Minibinder design against a Treponema DnaK suppressor protein

Target, DnaK suppressor protein from an unclassified Treponema (possibly one domain of it): MTQEFIKEMEALLHEQKKTILESLASQSDEMRDLVKSVESGDEADVAADAIDRTLLTSLGSQDANRLKLIQNTFERISQGKYGYCVACGKEIPEERLRALPYALMCINCASAEERRNR

Starting minibinder, 63 residues: SPEAREKIRAIADGLMEAVHEGFSLVAMERLEYLMDRYRDDPEMMRGLREVRRRVEAEIRRLQ

The predicted pose of the binder on its target:
Amino acid sequence: MTQEFIKEMEALLHEQKKTILESLASQSDEMRDLVKSVESGDEADVAADAIDRTLLTSLGSQDANRLKLIQNTFERISQGKYGYCVACGKEIPEERLRALPYALMCINCASAEERRNR
Amino acid sequence: SPEAREKIRAIADGLMEAVHEGFSLVAMERLEYLMDRYRDDPEMMRGLREVRRRVEAEIRRLQ
Repeated sequence: MTQEFIKEMEALLHEQKKTILESLASQSDEMRDLVKSVESGDEADVAADAIDRTLLTSLGSQDANRLKLIQNTFERISQGKYGYCVACGKEIPEERLRALPYALMCINCASAEERRNR
Repeated sequence: SPEAREKIRAIADGLMEAVHEGFSLVAMERLEYLMDRYRDDPEMMRGLREVRRRVEAEIRRLQ
């Protein structure tokens, strides 16, 4: 998996995060001010922790889960683990990642996990 | 070709996972991007049209 592809996926993840935050910001002036404080700068590590707690209580469960998955994926990129299945270690196909950039599992392991949780 | 079928499977599973997580609008945006990416590949486009039908049917089922 090339660094060019990883950078492309990282940019997509930032775009998807921005879309969630813009949707939240459209709900009220209060939410818009909160999102602006998170986006304003290099306070991001501390503000990201604070916004995770505040945003998670303000977001619907689906958006909160997606934001958590995106943040976890940034951590995996920083660790050099992006693109490998957390269950079996095999490389996740690039087209799966283009469709679902925060995917943690290959298709087979994701399907097996879904069956266990149903 | 085997490569095209594998790519289509990977795309379909990723998009359906996004739909099941409640992100149908995002799944449709990613599908449109992928159809544009492969617009000059007839085998991929045939598969992507099938994926679109499947994704749209699942979105309707979950409404």

The binder's first helix lies against the target's Glu95, Arg96, Ala99, Leu100 and Ile107. The loop that follows meets target Gln62 and Arg66, and the second helix runs past target Arg66, Leu12, Arg98, Ala99 and Glu95. Nothing is measured in the lab: the structures and the effect of each replacement are all computed. Replacements are always in the binder, and each variant is compared with the parent, the best design up to that point.

Variant 1. A10Y with A18D is strongly disfavored by the calculation. In the parent's first helix, Ala10 rests against target Glu95 and Arg96, while Ala18 grazes target Leu100 and Tyr102. The variant has no reliable binding pose. Added bulk or a charge beside nonpolar groups could be responsible, but the pair cannot separate the two.

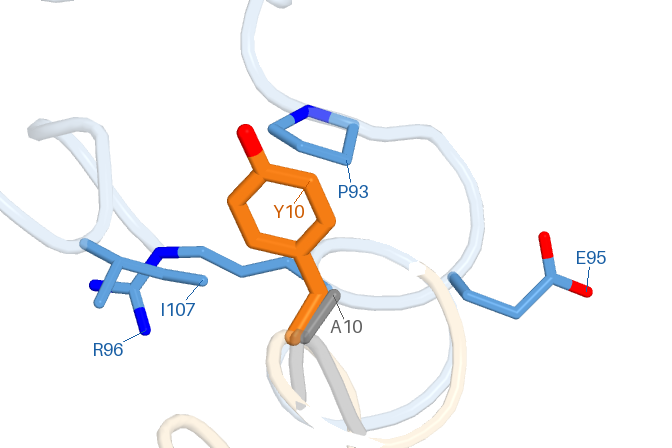
A10Y laid onto the parent's pose near target Pro93, Glu95, Arg96 and Ile107, with the old side chain gray, the new one orange and target residues blue. Here and below, any dashes link polar atoms that lie close in one sampled model; the discussion ignores those that don't recur across predictions.

Variant 2. R30D, in the second helix, is predicted to be highly deleterious. Arg30 lies against target Leu12 and donates a hydrogen bond to the backbone of target Arg98. Aspartate is short and cannot donate that bond, which may be why no dependable pose emerges.

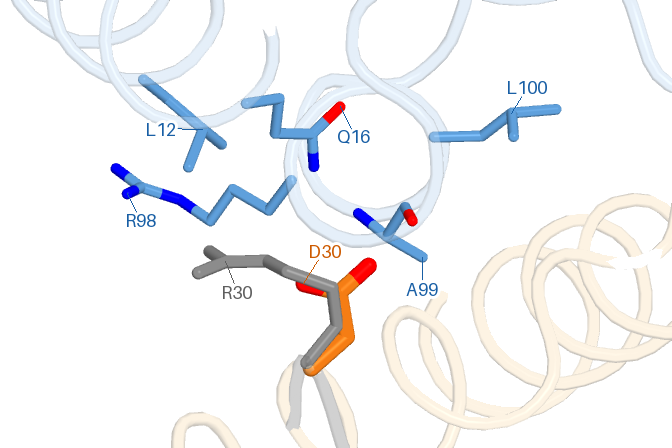
R30D laid onto the parent's pose, with target Leu12, Gln16, Arg98 and Ala99.

Variant 3. With V26E, the modelled interaction gets stronger. Val26, early in the second helix, only leans on target Arg66. Glutamate forms a salt bridge with it and also reaches target Gln16, although binder Phe23 loses contact with target Gln62. The new charge pair probably explains the gain, and V26E is carried forward.

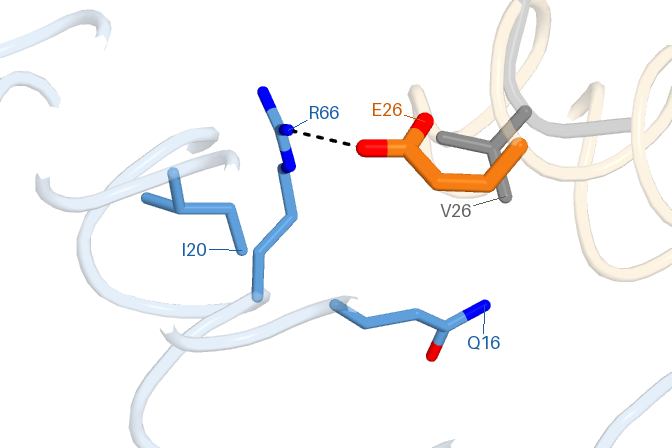
V26E with target Gln16, Ile20 and Arg66.

Variant 4. The calculation strongly disfavors R30Q combined with R37F. In this parent, Arg30 contacts target Leu12 and Ala99. Arg37, two turns further along, forms a salt bridge with target Glu95 but also sits against the like-charged target Arg98. With both arginines gone the pose is uncertain, and neither replacement can be singled out.

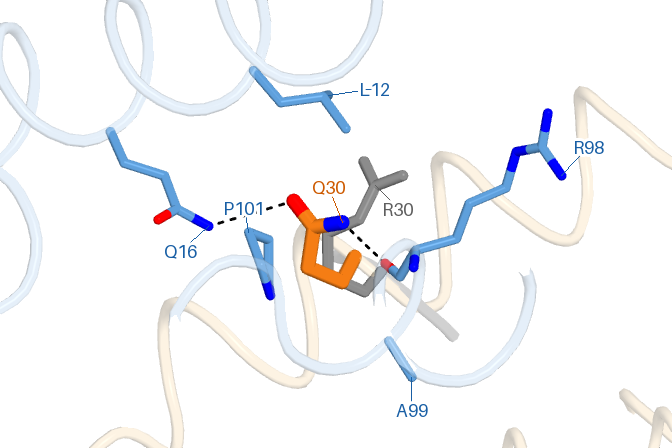
R30Q with target Leu12, Gln16, Arg98 and Ala99.

Variant 5. R30Q alone also makes the modelled interaction much weaker, again without a trustworthy pose. It is therefore enough to account for the previous result, leaving the effect of R37F unknown. Glutamine can donate hydrogen bonds, but seems to lack the reach or charge needed beside target Leu12 and Ala99.

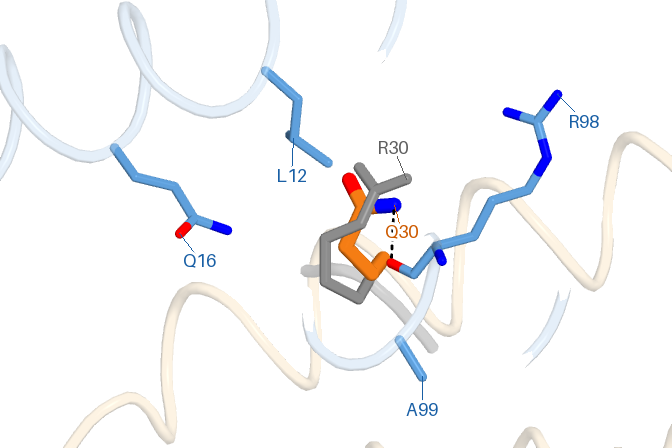
R30Q with target Leu12, Gln16, Arg98 and Ala99.

Variant 6. A18D by itself is predicted to be severely deleterious. Ala18 has only glancing contact with target Leu100 and Tyr102, yet aspartate here leaves no well-defined pose. A carboxylate would likely have to shed water beside these largely nonpolar side chains. This could also account for variant 1, so A10Y remains unresolved.

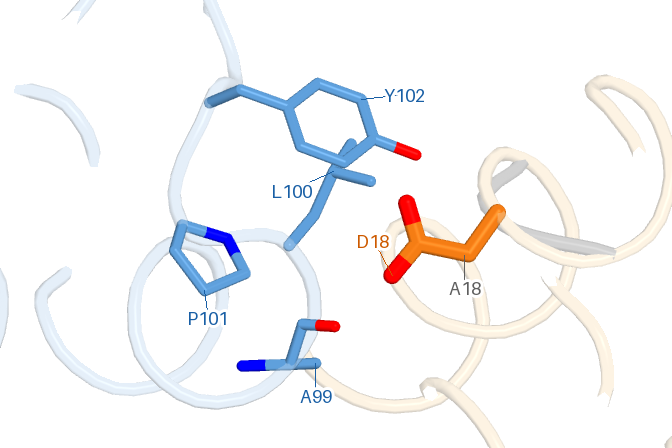
A18D laid onto the parent's pose, with target Ala99, Leu100, Pro101 and Tyr102.

Variant 7. E21M is strongly favored by the calculation. At the end of the first helix, Glu21 skims target Gln62, Arg66, Leu69 and Tyr102, whereas methionine just brushes Leu69. Binder Phe23 regains target Gln62, and binder Glu26 loses target Gln16. These small shifts do not explain so large a gain, though removing a charge from a partly hydrophobic patch might. This variant becomes the parent.

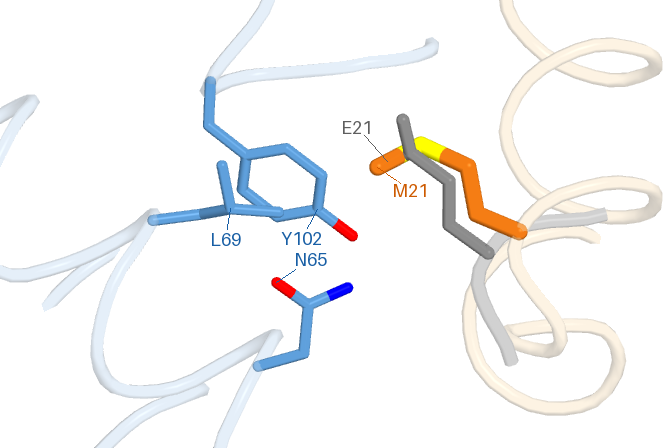
E21M with target Asn65, Leu69 and Tyr102.

Variant 8. For I11L, in the first helix, the predicted effect is highly deleterious. Ile11 sits against target Glu95, and the leucine variant cannot be placed reliably. The two side chains match in size and differ in branching, which suggests that shape matters here.

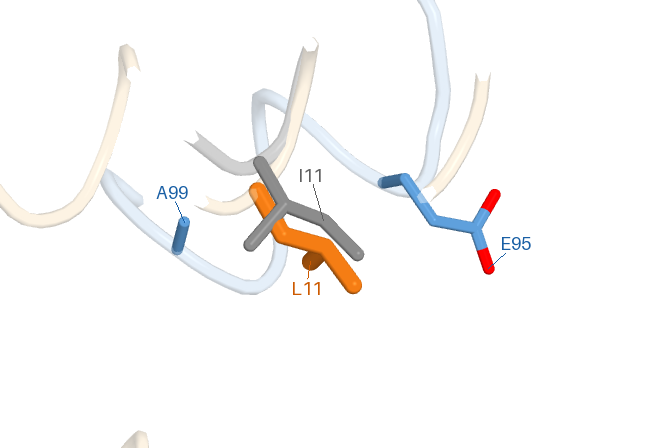
I11L with target Glu95 and Ala99.

Variant 9. R9Q together with A10N is predicted to be beneficial. Arg9 grazes target Ile107 and Asn108, and Gln9 only Ile107. Asn10 keeps the contact Ala10 had with target Arg96 and trades Glu95 for Pro93. Binder Asp13 gains a salt bridge to target Arg96, and binder Glu26 returns to target Gln16. Three packing contacts lapse: binder Phe23, Glu26 and Arg30 with target Gln62, Arg66 and Ala99, respectively. Better pairing around Arg96 may underlie the gain, but neither replacement can take the credit alone. Both enter the parent.

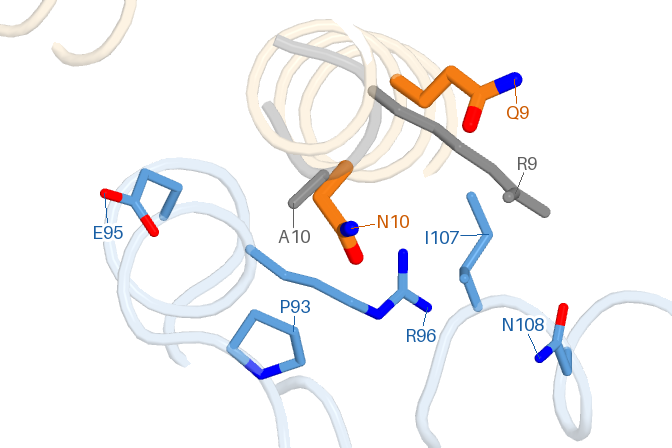
R9Q and A10N with target Pro93, Glu95, Arg96, Ile107 and Asn108.

Variant 10. The modelled interaction weakens with N10F and R37V. Phe10 adds target Glu95 and Ile107 to the Pro93 and Arg96 contacts of Asn10. Val37 removes the positive charge near target Arg98 but makes no lasting contact. The backbone of binder Gly22 gains a hydrogen bond to target Arg66, while binder Leu34 leaves target Ala99. The extra contacts bring no net benefit, and the loss cannot be assigned to either replacement.

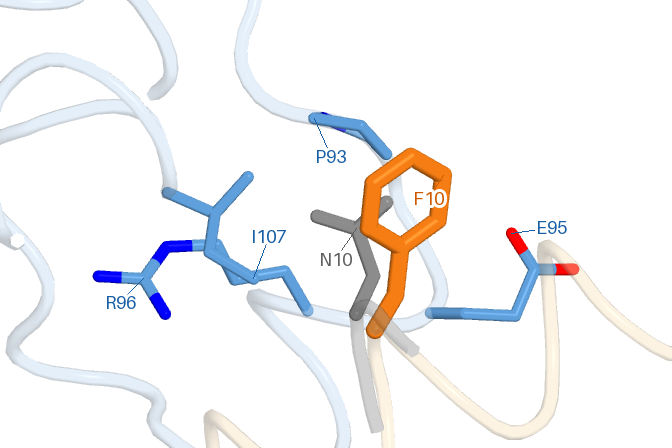
N10F with target Pro93, Glu95, Arg96 and Ile107.

Variant 11. R30K is disfavored by the calculation. Lysine keeps the contact with target Leu12 and adds Pro101, but lacks the hydrogen bond from Arg30 to the target Arg98 backbone. Binder Glu26 also loses target Gln16. Unlike aspartate and glutamine, lysine preserves a pose, so length and positive charge appear to help without fully replacing the guanidinium group.

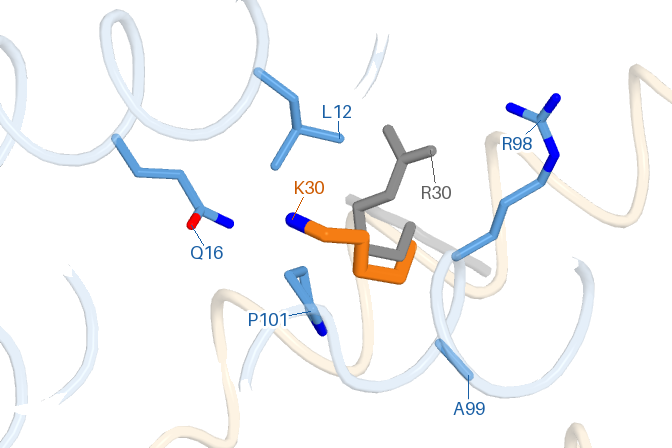
R30K with target Leu12, Gln16, Arg98, Ala99 and Pro101.

Variant 12. Y33F, in the second helix, is predicted to be neutral. Tyr33 hydrogen-bonds to target Glu8 and Arg98. Phenylalanine instead rests on Arg98, and binder Gln9 settles against target Ile107. The hydrogen bonds seem dispensable, or are offset by this packing. The parent keeps Tyr33.

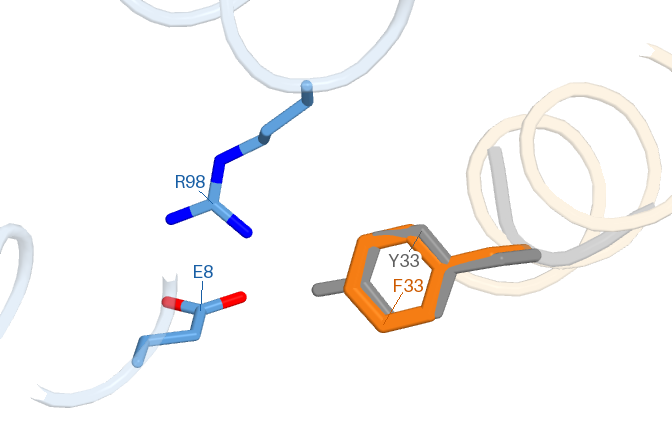
Y33F with target Glu8 and Arg98.

Variant 13. F23W, in the loop, makes the modelled interaction much weaker. Phe23 nestles against target Arg66, Leu69 and Tyr102. Tryptophan keeps all three, adds target Asn65 and hydrogen-bonds to the target Gln62 backbone, while binder Glu26 gains a hydrogen bond to target Gln16. The contacts do not explain the loss, though the larger ring may strain the fit.

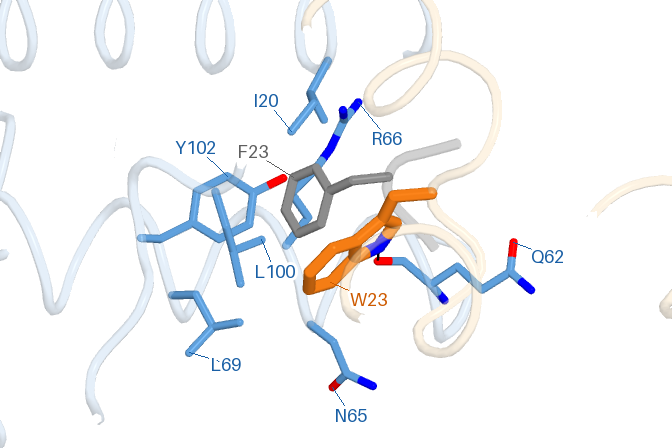
F23W with target Gln62, Asn65, Arg66, Leu69 and Tyr102.

Variant 14. G14N is heavily disfavored by the calculation. Gly14, midway along the first helix, lies just within reach of target Arg96, Ala99 and Leu100, and asparagine leaves no reliable pose. The absence of a side chain probably lets the helix approach closely.

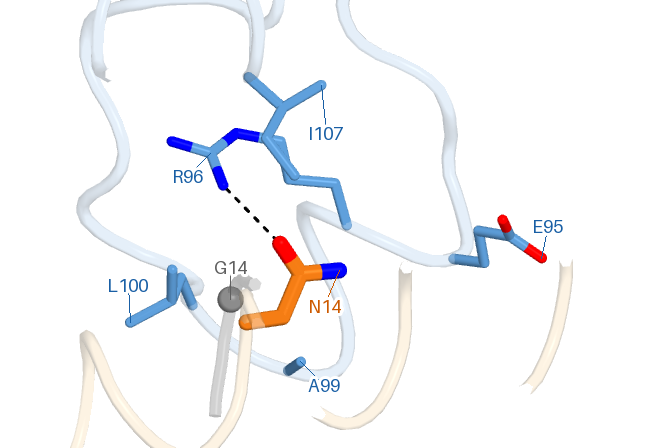
G14N with target Glu95, Arg96, Ala99 and Leu100.

Variant 15. The prediction for Y38K, in the second helix, is deleterious. Tyr38 hydrogen-bonds to target Glu95. Lysine could in principle pair with that carboxylate, but finds no steady partner, and binder Leu34 slips off target Ala99. The rigid ring may position a donor better than a flexible chain does.

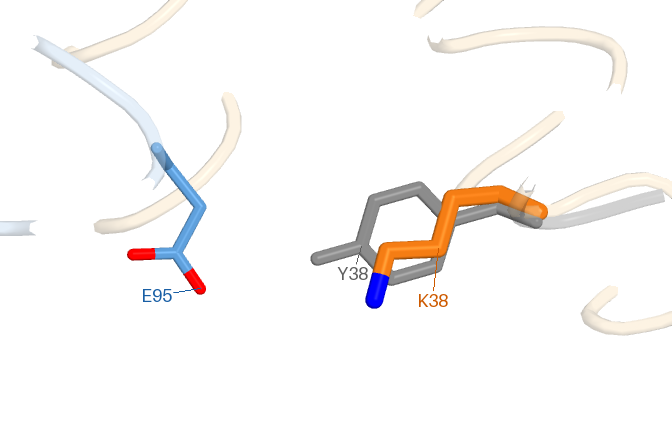
Y38K with target Glu95.

Variant 16. Y33F plus R37E leaves the modelled interaction essentially unchanged. Phe33 gives up the hydrogen bonds to target Glu8 and Arg98 and only grazes them, while binder Gln9 again meets target Ile107. Glu37 removes the like charge beside Arg98 but forms no stable contact. Since Y33F alone is neutral, the charge reversal seems to matter little. The parent stays.

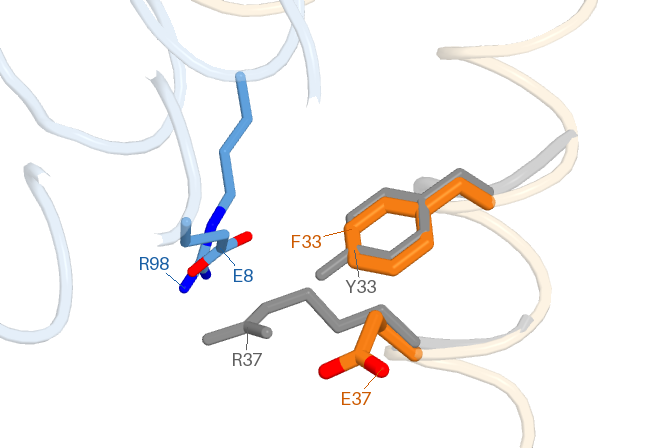
Y33F and R37E with target Glu8 and Arg98.

Variant 17. I11L, now in a parent carrying R9Q and A10N, is again strongly disfavored by the calculation. This time there is a pose, with leucine against target Glu95 just as isoleucine is. However, binder Asp13 loses its salt bridge to target Arg96, and binder Leu34 loses target Ala99. The altered branching may disturb how both helices sit.

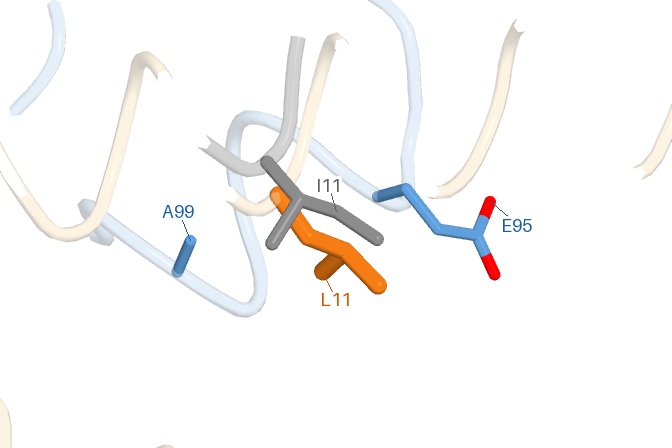
I11L with target Glu95 and Ala99.

Variant 18. With M21F, the modelled interaction gets weaker. In this parent, Met21 lightly touches target Arg66, Leu69, Leu100 and Tyr102. Phenylalanine presses more firmly on Tyr102, and binder Gln9 gains target Ile107. These contacts do not account for the loss, but flexible methionine may suit the patch better than a rigid ring.

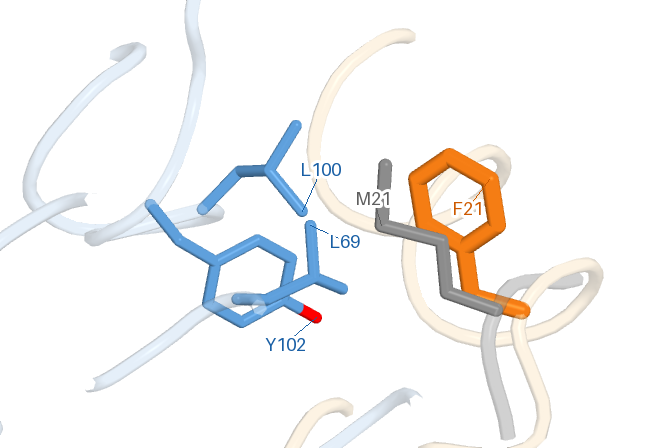
M21F with target Leu69, Leu100 and Tyr102.

The best design overall is variant 9, which carries R9Q, A10N, E21M and V26E. It has a confidently modelled interface and is strongly favored over the start by the calculation.

Final sequence: SPEAREKIQNIADGLMEAVHMGFSLEAMERLEYLMDRYRDDPEMMRGLREVRRRVEAEIRRLQ

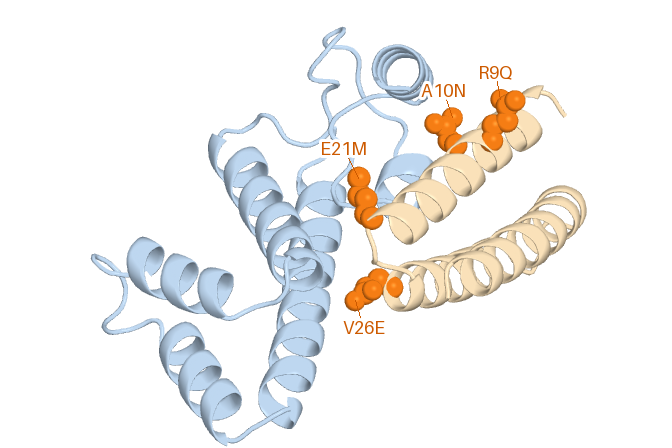
The final complex, with the target pale blue, the binder pale orange and the side chains that differ from the start as orange spheres.

The predictions favor a close-fitting first helix along target Glu95 to Leu100, with isoleucine at binder position 11, glycine at 14 and alanine at 18. Binder Asp13 and Glu17 pair with target Arg96, and binder Leu15 and Leu34 cover target Ala99, although none of these four is varied. Binder Gln9 and Asn10 are supported only as a pair.

Near target Leu69 and Tyr102, the calculation prefers flexible, uncharged methionine at binder position 21 and phenylalanine at 23. In the second helix, it favors glutamate at 26 for target Arg66, arginine at 30 for target Leu12 and the Arg98 backbone, and tyrosine at 38 for target Glu95. Binder positions 33 and 37 tolerate phenylalanine and glutamate.

The predictions argue against acidic side chains at binder positions 18 and 21, larger rings at 21 and 23, asparagine at 14 and lysine at 38. Even the conservative I11L and R30K are disfavored, and additional contacts do not by themselves mean stronger predicted binding.